# Fitting a nanobody to a transposase zinc-ribbon protein

How do you cover greasy helices without stranding the polar groups beside them? That is the problem posed by this site on a transposase zinc-ribbon domain-containing protein from Reyranella soli, where hydrophobic side chains sit among charged residues and exposed loop backbone. All structures and outcomes here come from computation, not experiment.

Target: MEQELNRRTREALAMFADEVSAHRYLERVLWPDGVRCPRCRSGSRVRKLNGASTRAGTYKCYGCRKMFSLLHGTVMSSSHVPAHKWLQAIYLTDGGTRPMRPYHLHRILDVSFKTASSMMRRICEE

Starting nanobody: EVQLQASGGGLVQPGGSLRLSCAASGITYSIAATSWYRQAPGKQREVVATIISLIGIRYQDSVEGRFTISRDMAKNTVYLQMNSLKPEDTAVYFCNAKGILDLDNQYWGQGTQVTVSS

Folding the sequences together gives this model.
Amino acid sequence: MEQELNRRTREALAMFADEVSAHRYLERVLWPDGVRCPRCRSGSRVRKLNGASTRAGTYKCYGCRKMFSLLHGTVMSSSHVPAHKWLQAIYLTDGGTRPMRPYHLHRILDVSFKTASSMMRRICEE
Amino acid sequence: EVQLQASGGGLVQPGGSLRLSCAASGITYSIAATSWYRQAPGKQREVVATIISLIGIRYQDSVEGRFTISRDMAKNTVYLQMNSLKPEDTAVYFCNAKGILDLDNQYWGQGTQVTVSS
């Protein structure tokens, strides 16, 4: 394996190690000043929902009494692949000196070849 | 390192349009997201639109449908097309970029004034 690919793979796996890390990363990118309700823009009446029956990245505004999602409107909201693996794929596909191949990606991410190919098609179409 | 240059502000009548530009120089493939912020007098700075490469685009509800964020990869420039401008859009607009491996590694452009007369 190329030394550059190995280094980038270690970086991706460390930075986006799990769903908690991925969601915190996305929160910081999407809500740099803290989470706010998209309807009333309140920050103080918003809570993250952590229950076992609640999808990760779900929030409730107690001012509006509406729920909203961190992942809404992204490729991740309609995908069975966890967000941290999407972020790993994006990093590995977008920044290297060589084209990423589905064969390498599926092994790095531990997803099926079909899944890796589908992810790469969506990344390349963007 | 990345340097950002924001431009395109000005004075416009209500209902008018402006296009803001945020030109980046340096190594831009290391950027996770580019955002437009605005700050009106006496108010806190707020994010207006964010483009995250390959992940998506997010808008503040008050501008969705009126503002469009886009990126020209060849020019390393992110645009904010502002249509149907209202007096409440009056603010200094800033662009911001965040590094992909370290979101505390941030770059800011100079502000550009947008004024919508009423």

Numbering is sequential along each chain, with no antibody scheme. Each trial is made on, and compared with, the best design so far, called the reference. Replacements are always in the binder.

## Trial 1: L54R

L54, in CDR2, rests against the target's helical I90 and I123. Our model suggests that L54R enhances recognition of the target, so it enters the reference. Arginine keeps those contacts and adds a salt bridge to target D94, probably suiting a hydrophobic patch with an acidic rim.

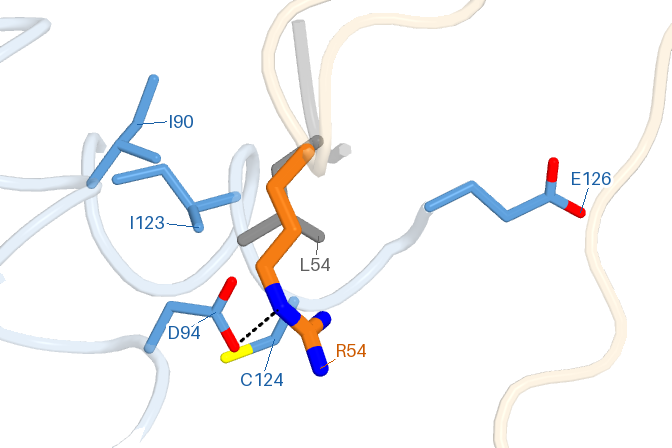
L54R near target I90, D94 and I123, with the old side chain gray, the new one orange and target residues blue. Only one of the repeated predictions is pictured each time, with dashes for its possible hydrogen bonds; the description keeps to bonds found in a majority of the models.

## Trial 2: A33G

A33, in CDR1, only grazes target V29. With A33G, the predicted hold on the target is about the same, and the reference keeps alanine. Glycine makes no lasting contact, suggesting that the methyl group contributes little.

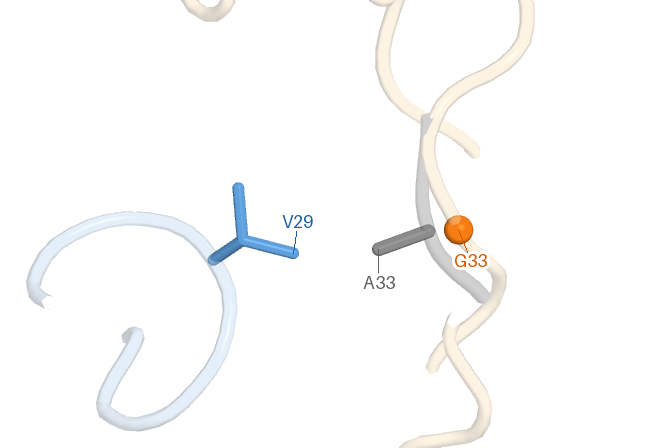
A33G beside target V29.

## Trial 3: R58H

R58, in CDR2, touches target L30 and hydrogen-bonds to the loop backbone at L70 and H72. When R58H is introduced, predicted binding holds roughly steady, and arginine stays. Histidine retains L30 but loses the hydrogen bonds; the contacts don't explain why that costs so little.

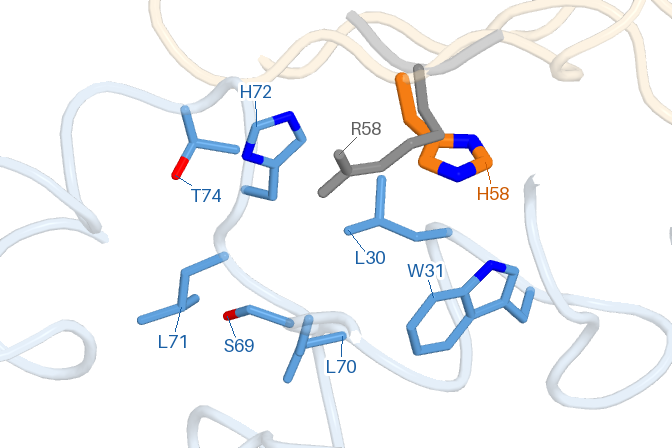
R58H near target L30, L70 and H72.

## Trial 4: I100R

I100, in CDR3, lies against target Y91 and hydrogen-bonds through its backbone to target Y25. Think of I100R as a predicted upgrade to binding, which is carried forward. Arginine preserves both interactions and forms a salt bridge with target D94, a likely source of the gain. Binder D61 also picks up a salt bridge to target K66.

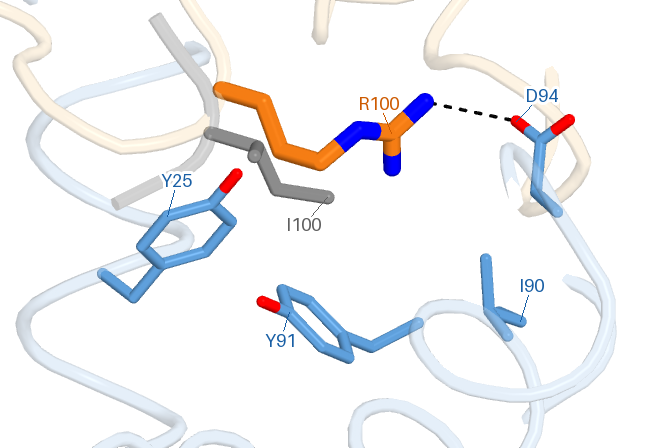
I100R among target Y25, Y91 and D94.

## Trial 5: R58K

In the current reference, R58 touches target L30 and bonds to the backbone of S69 and L70. Our model suggests that R58K improves recognition, and it is kept. Lysine retains these contacts, leans on L70 and reaches the H72 backbone too. Its compact ammonium group may fit the loop's carbonyls better, although binder R54 loses its salt bridge in this model.

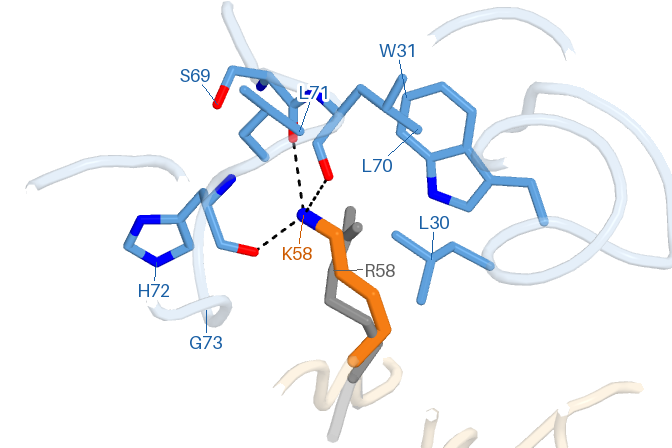
R58K beside target L30, S69, L70 and H72.

## Trial 6: A32I and I57T

A32, in CDR1, brushes target Y25, while I57, in CDR2, makes a backbone-to-backbone hydrogen bond with target G73. With A32I and I57T, the modelled hold tightens, and both join the reference. I32 lightly touches target Y25, V29 and I90, and T57 keeps the backbone bond. Extra hydrophobic coverage may help, but neither replacement can be credited separately.

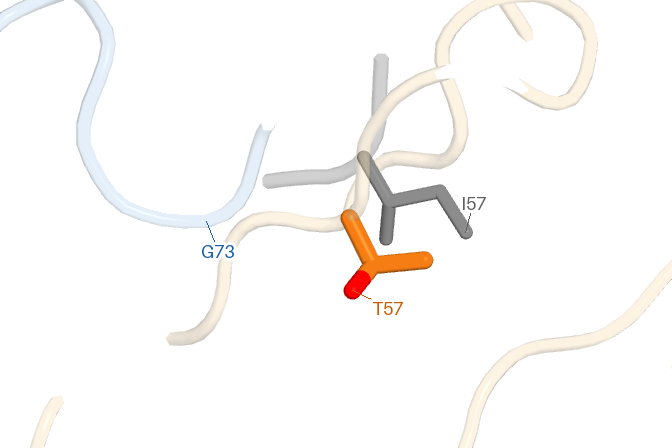
I57T beside target G73.

## Trial 7: G99Q

G99, in CDR3, has no consistent target contact. When G99Q is introduced, predicted binding declines, so glycine stays. Glutamine finds no partner either. The contacts offer no clear explanation, though the loop may need glycine's conformational freedom.

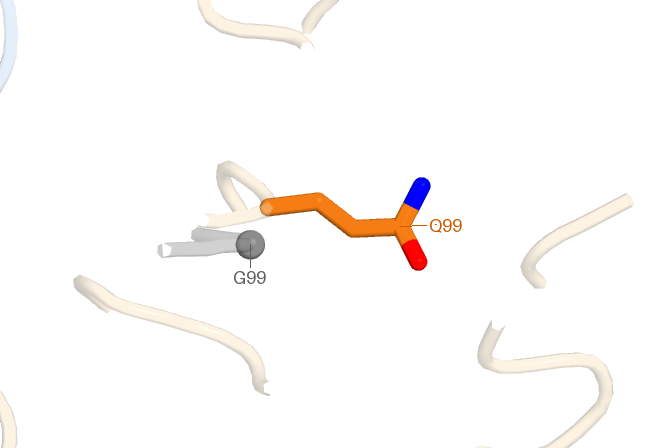
G99Q, with no target residue close enough to draw.

## Trial 8: R54F and L103I

R54 now rests against target E125, and L103, in CDR3, covers target Y25, R28 and V29. Think of R54F with L103I as a predicted downgrade; neither is kept. F54 contacts target I90, D94, I123 and E126, while I103 keeps leucine's partners. Placing an uncharged ring among acidic residues could be the cost, but the branched isoleucine might also fit less well.

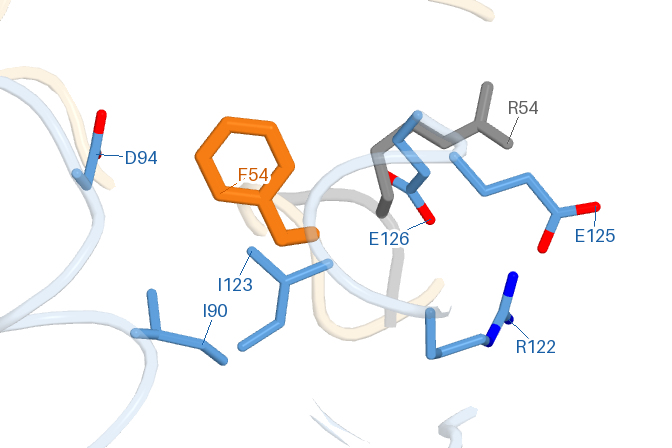
R54F near target I90, D94, I123 and E126.

## Trial 9: Y29F

Y29, in CDR1, skims target D94 and G95. Our model suggests that Y29F greatly hinders recognition, and it is dropped. Phenylalanine still brushes D94, while elsewhere binder D61 loses its salt bridge to target R39. The small local change doesn't explain so large an effect.

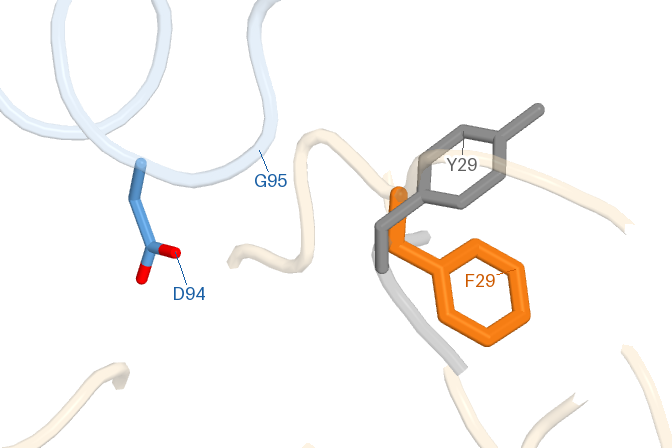
Y29F near target D94 and G95.

## Trial 10: Y29S and L103P

Again, Y29 skims target D94 and G95, and L103 covers target Y25, R28 and V29. With Y29S and L103P, the predicted hold tightens, and both are carried forward. Serine has no lasting contact, and proline keeps leucine's partners. Proline may stiffen CDR3 usefully, or serine may relieve an awkward ring placement; this trial cannot separate the two.

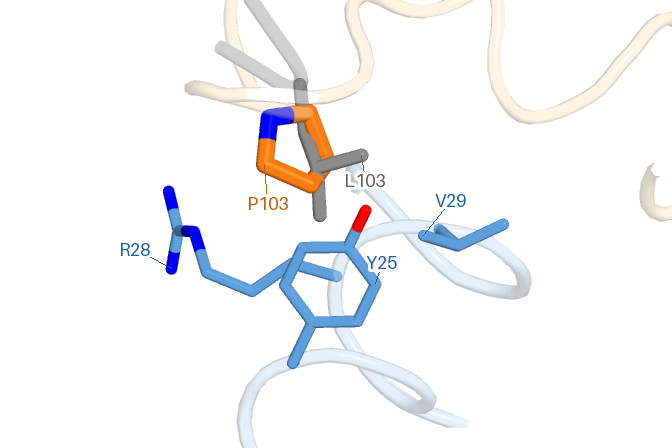
L103P against target Y25, R28 and V29.

## Trial 11: G56L and P103R

G56, in CDR2, lies lightly against target G73 and T74, and P103 sits on target Y25, R28 and V29. When G56L and P103R are introduced, predicted binding declines, and the reference stands. The binder shifts position: L56 meets target L30, T74 and M76, but R103 loses steady contact. Leucine may wedge the interface apart, or arginine may be repelled by target R28.

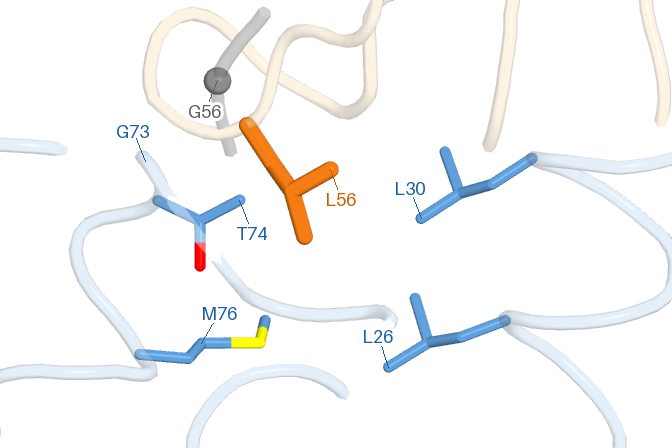
G56L near target L30, T74 and M76.

## Trial 12: I52Y

I52, in CDR2, nestles against target L30. Think of I52Y as a large predicted downgrade, which is discarded. Tyrosine touches target V29 and T74 as well as L30, but binder R54 loses target I90. The ring is probably too bulky here, so touching more residues need not mean fitting better.

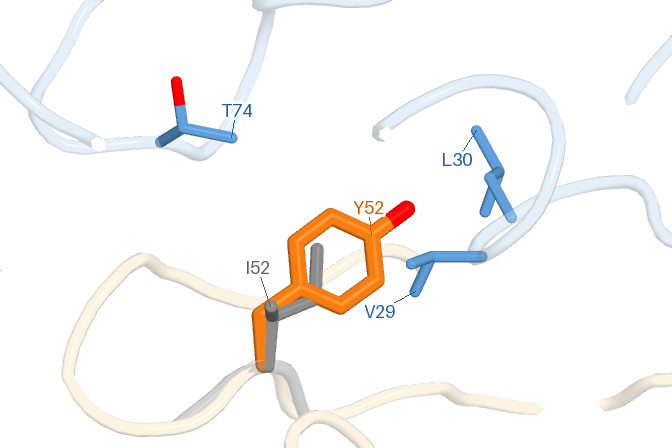
I52Y among target V29, L30 and T74.

## Trial 13: I51R and S53Y

Within CDR2, I51 has no regular target contact and S53 grazes target I90. Our model suggests that I51R with S53Y leaves recognition about the same, so neither is adopted. R51 finds no partner. Y53 hydrogen-bonds to target D94, but binder R54 and R100 no longer lie against that residue, so the gain and losses may cancel.

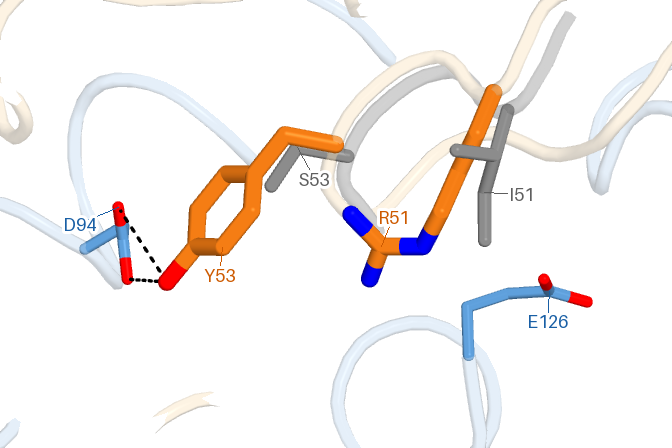
S53Y and I51R, shown with target D94 and E126.

## Trial 14: I52Y and S53L

I52 contacts target L30, and S53 just reaches target I90. With I52Y and S53L, the predicted hold loosens sharply, and both are dropped. Y52 spreads across target L26, V29, L30 and T74, and L53 meets target L87 and I90, but binder T57 loses its backbone bond to target G73. Since I52Y alone also fares far worse, tyrosine is the likely cause, and leucine fails to rescue it.

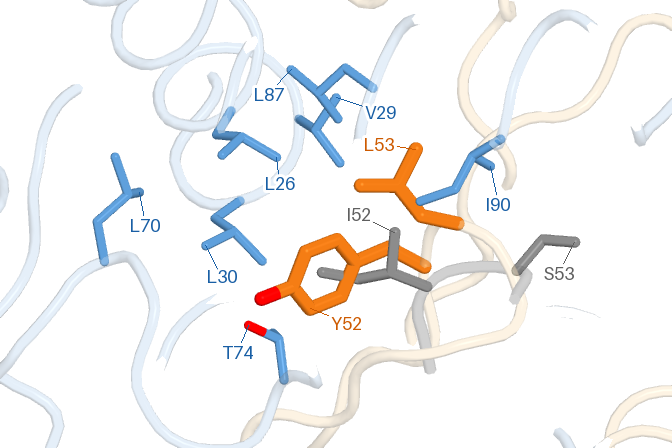
I52Y and S53L near target L26, V29, L30, T74, L87 and I90.

## Trial 15: K58E

K58 touches target L30 and bonds to the backbone of S69, L70 and H72. When K58E is introduced, predicted binding declines, and lysine stays. Glutamate keeps only L30. Histidine also gives up the backbone bonds, yet matches arginine, so part of this penalty probably comes from putting negative charge near carbonyl oxygens.

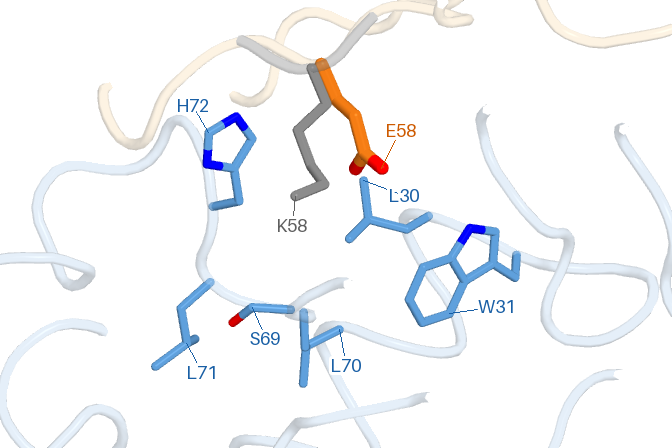
K58E beside target L30, S69, L70 and H72.

## The resulting design

The best design comes from trial 10 and carries Y29S, A32I, L54R, I57T, R58K, I100R and L103P. It is predicted to bind far better than the starting nanobody, with a confidently modelled interface.

Final nanobody: EVQLQASGGGLVQPGGSLRLSCAASGITSSIIATSWYRQAPGKQREVVATIISRIGTKYQDSVEGRFTISRDMAKNTVYLQMNSLKPEDTAVYFCNAKGRLDPDNQYWGQGTQVTVSS

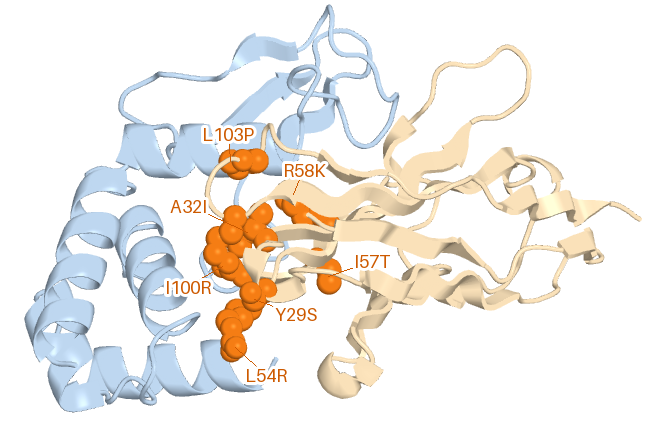
The final complex, with the target pale blue, the binder pale orange and side chains that differ from the start as orange spheres.

## What this target wants

The predictions favor arginine at binder positions 54 and 100, where long side chains reach target D94 from beside the hydrophobic I90 and Y91. At 58 they favor lysine, directed at the target backbone of S69, L70 and H72.

Moderately sized nonpolar residues cover the helices: binder I52 on target L30, I55 on I90, L101 on Y91, and P103 on Y25, R28 and V29. The binder backbone at 55 and 57 pairs with target V75 and G73. Binder acids E46, D61 and D104, never varied here, meet target R41, R39 and K66, and R28, respectively.

The predictions argue most strongly against tyrosine at binder position 52 and phenylalanine at 29, and also against glutamate at 58 and glutamine at 99. R54F with L103I, and G56L with P103R, are disfavored as pairs.